Biochemist: The target is an M67 family metallopeptidase from Erythrobacteraceae, possibly just one domain of it: MRVTISSALMEEMFDHAASAAPHEACGIMLAADPANAEHITGLLPSPNVHPAPDTHFEIDPQILVDVLRQERAGGARVAGYYHSHPVGRARPSATDGALSPRDGRLWAIIGEGTAAFWRDGEDGFQKVSYLIDDR

The starting design is a 72-residue minibinder: MSRNDTERDLRTINLARSEREKSSPRNRAEFDAFLDIYDALRHFGPSGEDLSTREGLLAFLEKYFPDFRFER

Predicted starting complex, target first:
């Protein structure tokens, strides 16, 4: 299983992480083809609305409701979510594990100048490889 | 995840189903959408409304679901 994403979208996530620091950045990853949720083709950045945004994230409820309703209506798939660790590695924290709905969606985590993708599965987060696809 | 969180989720789901059955076709569609996306909302969504109460659930739908109309 392999994620594909453009360099432009990766740069967008890195730029959001840098601009949000020292707060966690967060947002949504979209796949235009509902049958291929591993091919990420868009991002929806969100304000971090958590009251402690330096160590936690919450996506704006209006953004989340709108994108999930769009997916339900046959639009772009919500492939998953991204967030940044302004201090820390690109891996799930204990807080991230507790937040997880275990719904099989992807999480992209940015930390220490790198990004990593994780599948939110029944046994917890499992790291997944990714490829840059600029075609 | 505490036992109280699980009970609150069940109350929210049951409340939304009950309100759905009493609603117009327009609002039934909104309750159906809410029920389908609730699991993601509970994990990533707002912490401010108590969706397990009628007042909180209806306020949430009125605020975030643009086709929802308050009904008697």
């Amino acid at each position: 299983m392999r994620v594909t994403i453009s360099s432009a979208l990766m740069e967008e996530m890195f730029d959001h992480a840098a601009s949000a620091a020292p707060h966690e950045a967060c947002g949504i990853m979209l796949a235009a083809d509902p049958a291929n949720a591993e091919h990420i083709t868009g991002l929806l950045p969100s304000p971090n609305v958590h009251p402690a945004p330096d160590t936690h994230f919450e996506i704006d409820p209006q953004i989340l409701v709108d994108v999930l309703r769009q997916e339900r209506a046959g639009g772009a798939r919500v492939a998953g979510y991204y967030h940044s660790h302004p201090v820390g590695r690109a891996r799930p924290s204990a807080t991230d594990g507790a937040l997880s709905p275990r719904d099989g969606r992807l999480w992209a985590i940015i930390g220490e100048g790198t990004a990593a993708f994780w599948r939110d599965g029944e046994d917890g987060f499992q790291k997944v490889s990714y490829l840059i696809d600029d075609r | 995840m505490s036992r109280n969180d699980t009970e609150r989720d069940l109350r929210t789901i049951n409340l939304a189903r009950s309100e759905r059955e009493k609603s117009s076709p327009r609002n039934r569609a909104e309750f159906d959408a809410f029920l389908d996306i609730y699991d993601a909302l509970r994990h990533f969504g707002p912490s401010g409304e108590d969706l397990s109460t009628r007042e909180g659930l209806l306020a949430f739908l009125e605020k975030y679901f643009p086709d929802f109309r308050f009904e008697r």

How does it sit?

Structural biologist: All the structures and binding verdicts here come from computation, not measurement. The binder lays its second helix against the target helix spanning P61 to R72. Binder E30 and D36 form salt bridges with target R69 and R72, while I37 and L41 cover nonpolar side chains there. Binder H43 and F44 reach the region around target P101, and P46, Y64 and F65 add further contacts along the target helix.

Biochemist: Binder G45, in the loop after helix 2, only grazes target E58, P61 and L64. How does G45→L affect recognition?

Structural biologist: Predicted recognition is essentially the same. The leucine finds no lasting partner and other contacts shuffle, so the starting design remains the current lead.

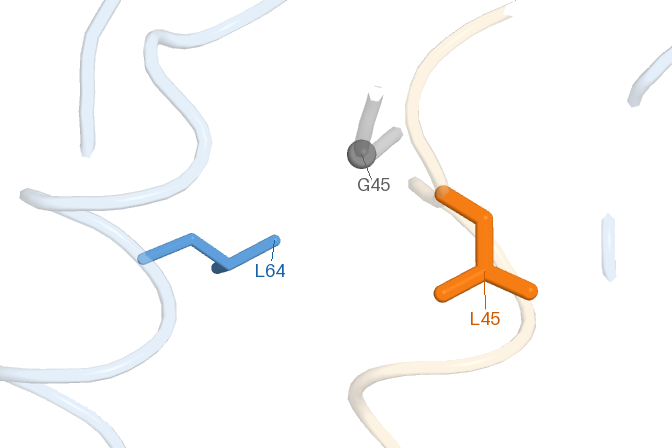
G45→L near target L64, with the old side chain gray, the new one orange and target residues blue. Throughout, dashed lines are the polar contacts of just the one model drawn; a bond that most other predictions lack is treated as absent in the text.

Biochemist: Binder F44, on helix 2, sits among target F57, Y81, P101 and W107. Would F44→L outcompete the current lead?

Structural biologist: Plausibly not; they are modelled as evenly matched, and the lead stands. Leucine touches the same four residues, suggesting that this pocket doesn't require an aromatic ring.

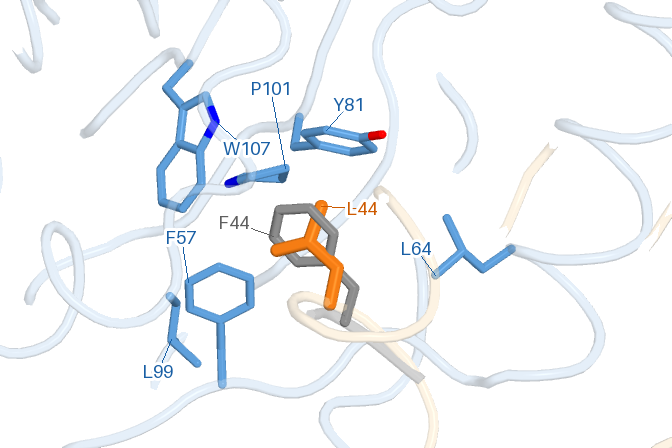
F44→L among target F57, L64, Y81, L99, P101 and W107.

Biochemist: Binder S47, in the loop, just brushes target E58. Does S47→Y make the binder stickier?

Structural biologist: No, about equally sticky in the prediction. Tyrosine rests against target P61, apparently to little advantage, and isn't kept.

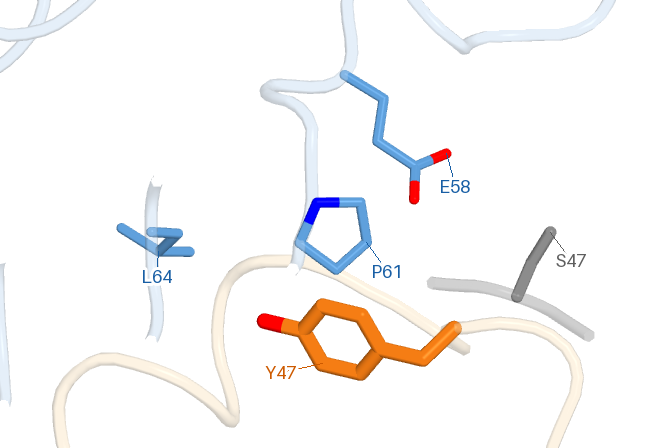
S47→Y with target E58, P61 and L64.

Biochemist: Back at binder G45, with its faint contacts, how does the G45→R variant compare?

Structural biologist: It is predicted to bind more tightly and becomes the current lead. The arginine only skims target E58, so direct contacts don't explain the gain.

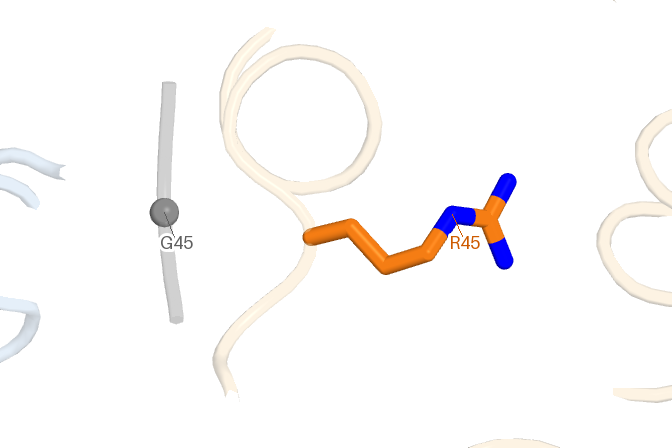
G45→R, with the old binder laid onto the new pose and no target residue close enough to draw.

Biochemist: Binder F65, in the loop after helix 3, lies against target V65 and R69. After F65→N, does the binder attach better?

Structural biologist: No, it is expected to attach far less well, and no reliable bound arrangement emerges. A small polar amide probably can't replace a ring covering the valine and the arginine's hydrocarbon stem.

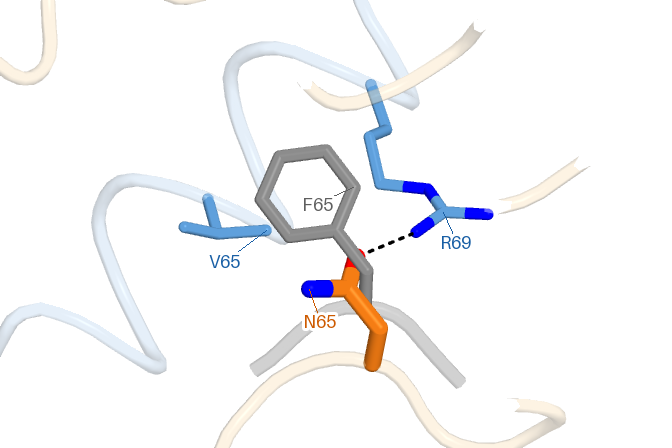
F65→N with target V65 and R69.

Biochemist: Binder E30, on helix 2, pairs with target R69. What's the verdict on E30→G?

Structural biologist: Unfavorable: weaker predicted binding. Glycine makes no lasting contact. Binder D67 takes up a salt bridge with R69, but that seems an inadequate substitute.

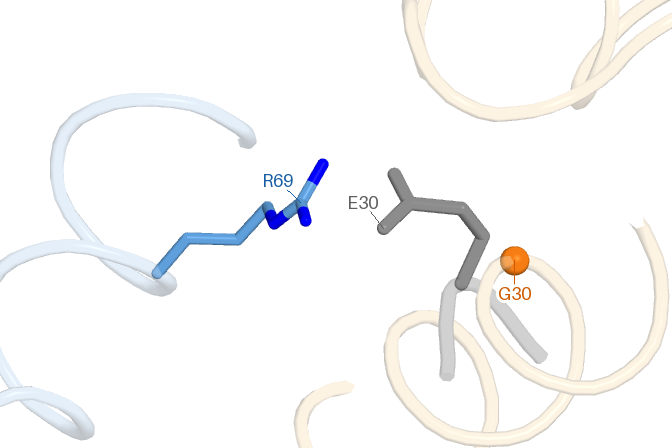
E30→G with target R69.

Biochemist: What do D39→N, F44→L, R45→L and S47→Y together do to recognition? In the current lead, binder D39 on helix 2 grazes target P101, and R45 grazes E58. Binder F44 touches target F57, I59, L64 and Y81, and S47 hydrogen-bonds to E58.

Structural biologist: Predicted recognition improves, and all four carry forward in the new lead. Binder N39 hydrogen-bonds to the backbone of target P101, as an amide donor can. Binder L44 nestles among target L64, Y81, P101 and W107, and L45 meets E58, P61 and L64. Binder Y47 lies against target H50 and P51, and P46 gains L99. No single replacement can take the credit. L44, L45 and Y47 each made little difference in the starting design, and N39 is untested alone.

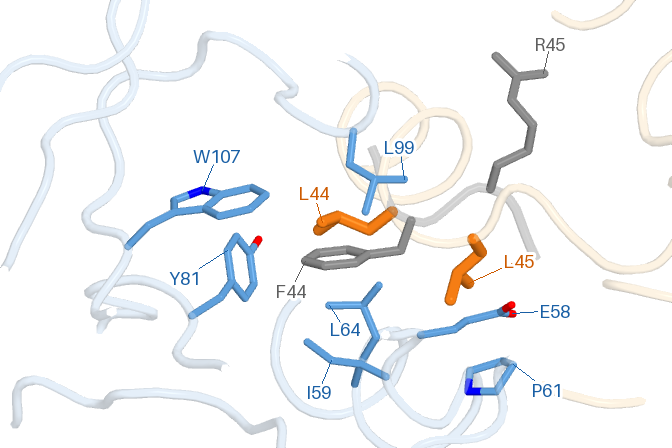
F44→L and R45→L with target E58, I59, P61, L64, Y81, L99 and W107.

Biochemist: Binder L41, on helix 2, covers target L64 and V65. Would L41→V outcompete the current lead?

Structural biologist: No, it is predicted to lose by a wide margin. Valine touches target L64 and L68 but not V65, and binder N39 loses its hydrogen bond. The shorter, beta-branched side chain may seat the helix differently.

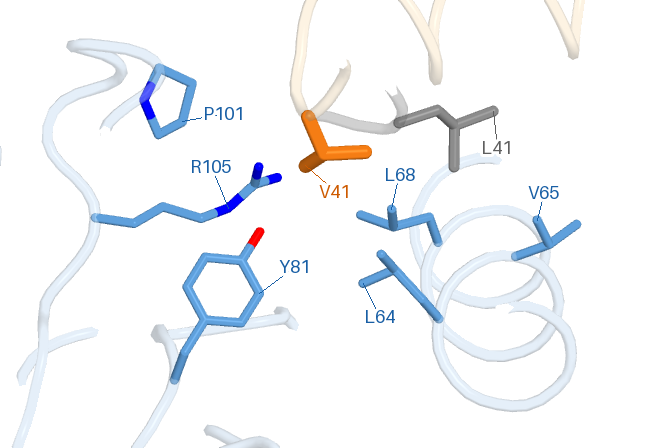
L41→V with target L64, V65, L68, Y81, P101 and R105.

Biochemist: Binder P46, in the loop, leans on target L99. Does P46→A make it stickier?

Structural biologist: No, much less sticky in the model. Alanine holds no contact, and binder L45 loses target E58. Proline probably supplies both a nonpolar surface and a constraint on the loop's shape.

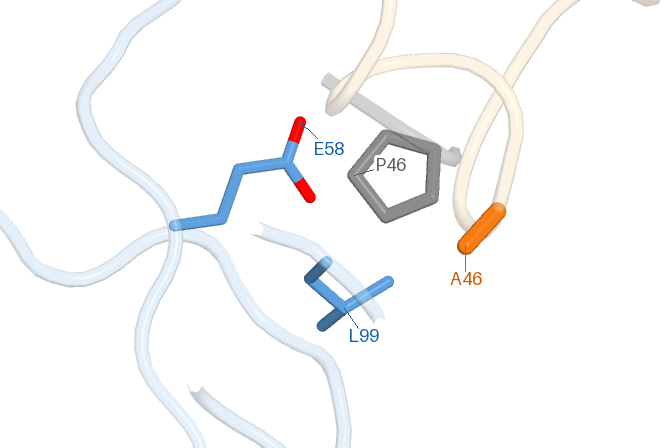
P46→A with target E58 and L99.

Biochemist: Binder L45 rests on target E58, P61 and L64. How does the L45→Q variant bind by comparison?

Structural biologist: More weakly, according to the prediction. Glutamine merely brushes target E58, while binder L44 loses target P101 and P46 loses L99. Leucine seems to help seat this version of the loop. That looks context-dependent, since arginine helped in the starting design and leucine didn't.

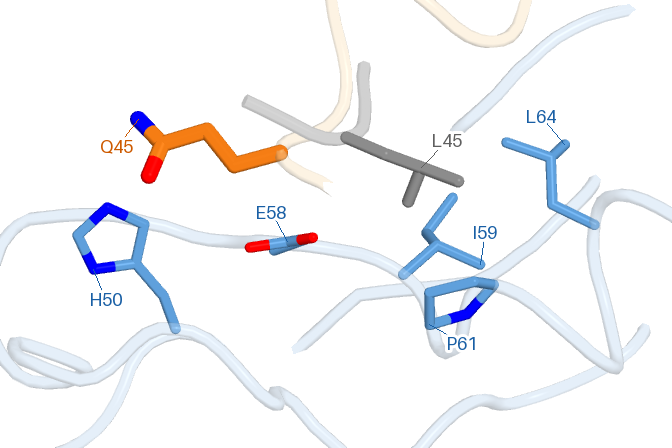
L45→Q with target H50, E58, I59, P61 and L64.

Biochemist: Take binder F65 again, against target V65 and R69. Does F65→V attach better?

Structural biologist: No, predicted attachment is far poorer, and the model can't place the binder with any certainty. Being nonpolar is apparently insufficient; valine lacks the ring's reach and flat face.

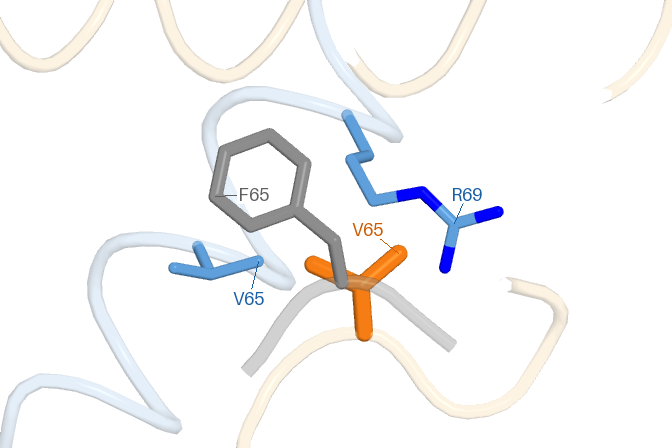
F65→V with target V65 and R69.

Biochemist: Binder H43, on helix 2, touches target L99, S100 and P101. What's the verdict on H43→R?

Structural biologist: Indifferent: no real predicted change, so histidine stays. Arginine still touches target S100 and P101, and hydrogen-bonds to the backbone of G97, A98 and S100. Those bonds may only repay the cost of displacing water and ordering a flexible side chain.

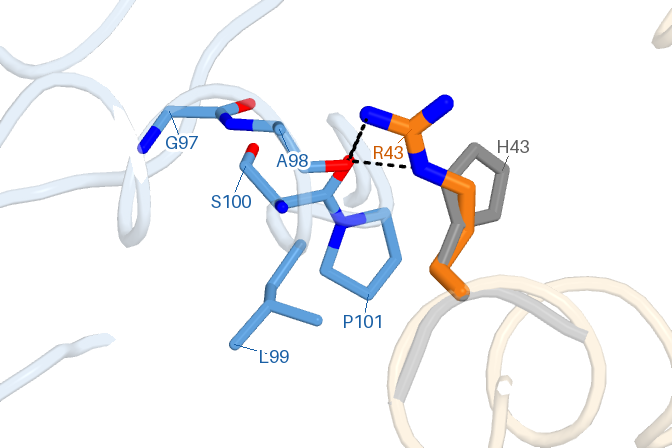
H43→R beside target G97, A98, L99, S100 and P101.

Biochemist: Binder F60, on helix 3, contacts target V65. What does F60→Y do to recognition?

Structural biologist: Predicted recognition suffers badly. Tyrosine hardly reaches the valine, and binder P46 loses target L99. The added hydroxyl may be hard to accommodate in a close nonpolar fit.

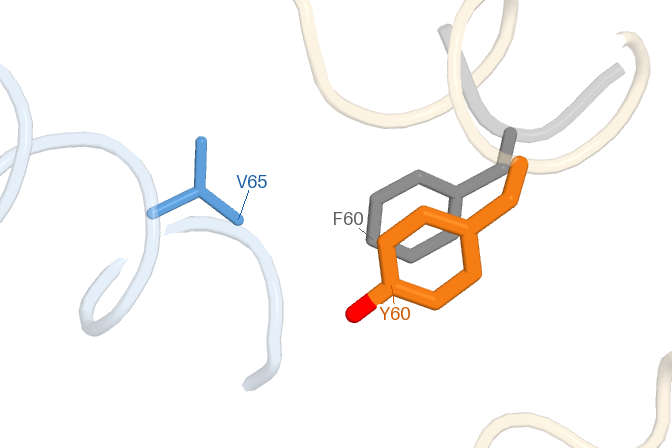
F60→Y with target V65.

Biochemist: On helix 2, binder E30 pairs with target R69, I37 covers V65 and L68, L41 covers L64 and V65, and L44 fills the pocket by Y81. Would a variant with E30→R, I37→E, L41→P and L44→G outcompete the current lead?

Structural biologist: No, it is expected to lose heavily, and no dependable complex is found. The blame can't be apportioned. Arginine would face a like charge, glutamate would meet a greasy patch, proline could break the helix, and glycine would leave the pocket empty.

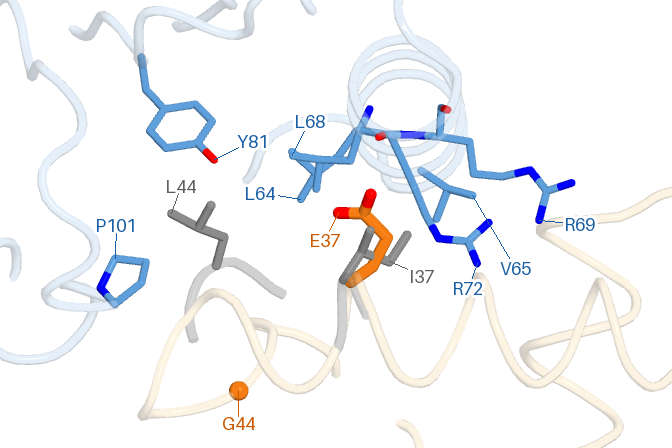
L44→G and I37→E, with the variant laid onto the earlier design's pose, near target L64, V65, L68, R69, R72, Y81 and P101.

Biochemist: Does F65→Y, at the binder ring lying on target V65 and R69, make it stickier?

Structural biologist: No, it is modelled as far less sticky. Tyrosine keeps both partners, and binder A33 shifts from target R72 to R69, which hardly explains so large a drop. The hydroxyl may be poorly accommodated. With the asparagine and valine results, this suggests a need for both phenylalanine's shape and its nonpolar character.

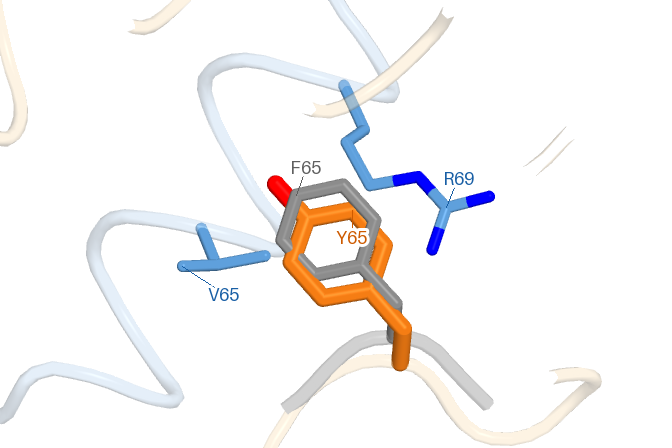
F65→Y with target V65 and R69.

Biochemist: Binder Y47 lies against target H50 and P51. How does the Y47→R variant compare?

Structural biologist: It is predicted to bind more tightly and becomes the current lead. Arginine keeps the contact with target P51 and adds a salt bridge to E58. That charge pairing, which neither serine nor tyrosine can offer, is the likely reason.

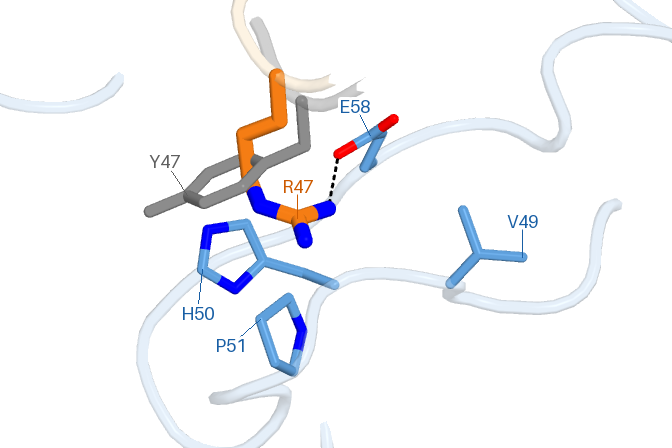
Y47→R with target V49, H50, P51 and E58.

Biochemist: Binder E30 still forms its salt bridge with target R69. After E30→A, does the binder attach better?

Structural biologist: No, far less well in the prediction. Alanine holds no contact, binder L45 loses target E58 and L64, and binder D67 again turns to R69 without making up the loss. Alanine suits helices, so the missing carboxylate probably matters both here and with glycine.

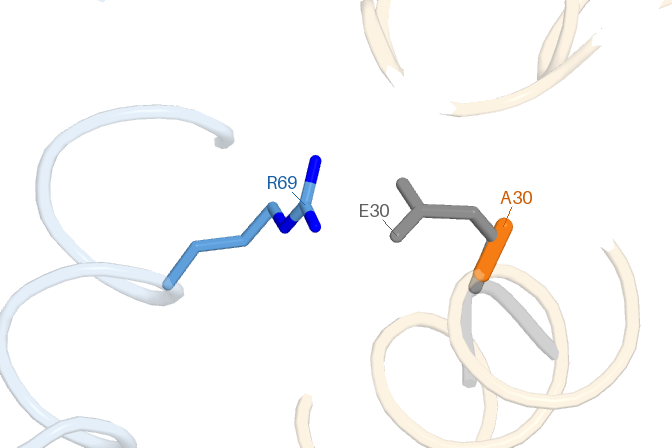
E30→A with target R69.

Biochemist: In the current lead, binder D67 sits in a loop and only grazes target R69. What's the verdict on D67→E?

Structural biologist: Indifferent: predicted binding is about the same, so aspartate stays. The longer acid finds no stable partner, perhaps because binder E30 already engages R69.

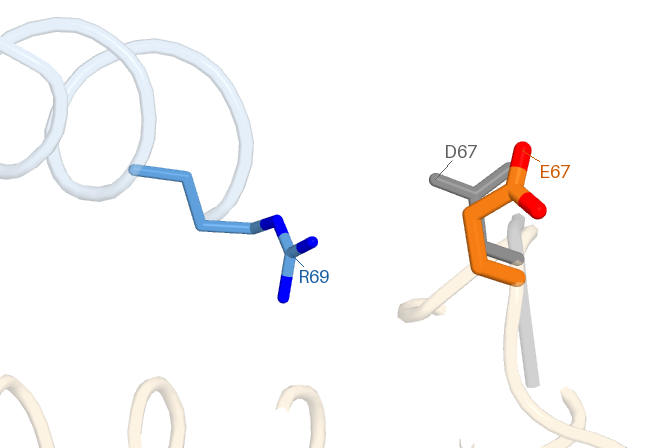
D67→E with target R69.

Biochemist: Which design is best overall?

Structural biologist: The Y47→R variant, which differs from the start by D39→N, F44→L, G45→L and S47→R. It is predicted to bind far better than the starting design, with a confidently modelled interface.

Its sequence is: MSRNDTERDLRTINLARSEREKSSPRNRAEFDAFLDIYNALRHLLPRGEDLSTREGLLAFLEKYFPDFRFER

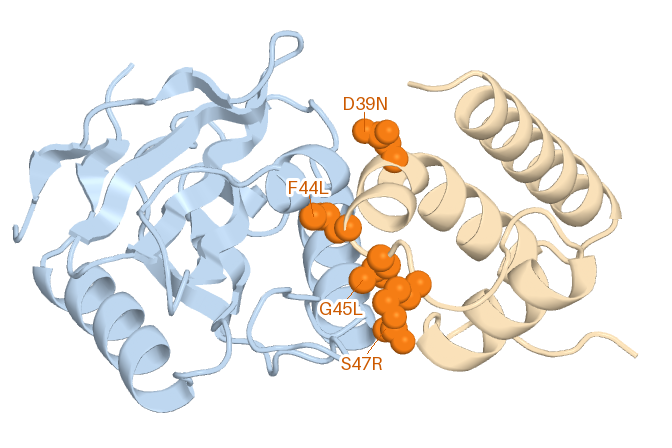
The whole final complex, with the target pale blue, the binder pale orange and side chains that differ from the start as orange spheres.

Biochemist: So what does this target want from a binder?

Structural biologist: The predictions favor close nonpolar cover over target L64, V65 and L68, supplied by binder I37, L41, F60 and F65. They disfavor shortening L41, shrinking F65 or adding a hydroxyl to either phenylalanine. The pocket by target Y81, P101 and W107 accepts leucine or phenylalanine at binder position 44. The following loop does best with L45 against target P61 and L64, and P46 against L99; glutamine at 45 and alanine at 46 are best avoided.

Around that core, the predictions favor complementary charges: an acid at binder position 30 for target R69, and arginine at 47 for target E58. Binder D36 pairs with target R72, N39 bonds to the P101 backbone and Y64 meets P61 and Q62, though none is tested alone. Binder positions 43 and 67 tolerate the replacements tried but gain nothing from them, so extra hydrogen bonds or a longer side chain don't guarantee better predicted binding.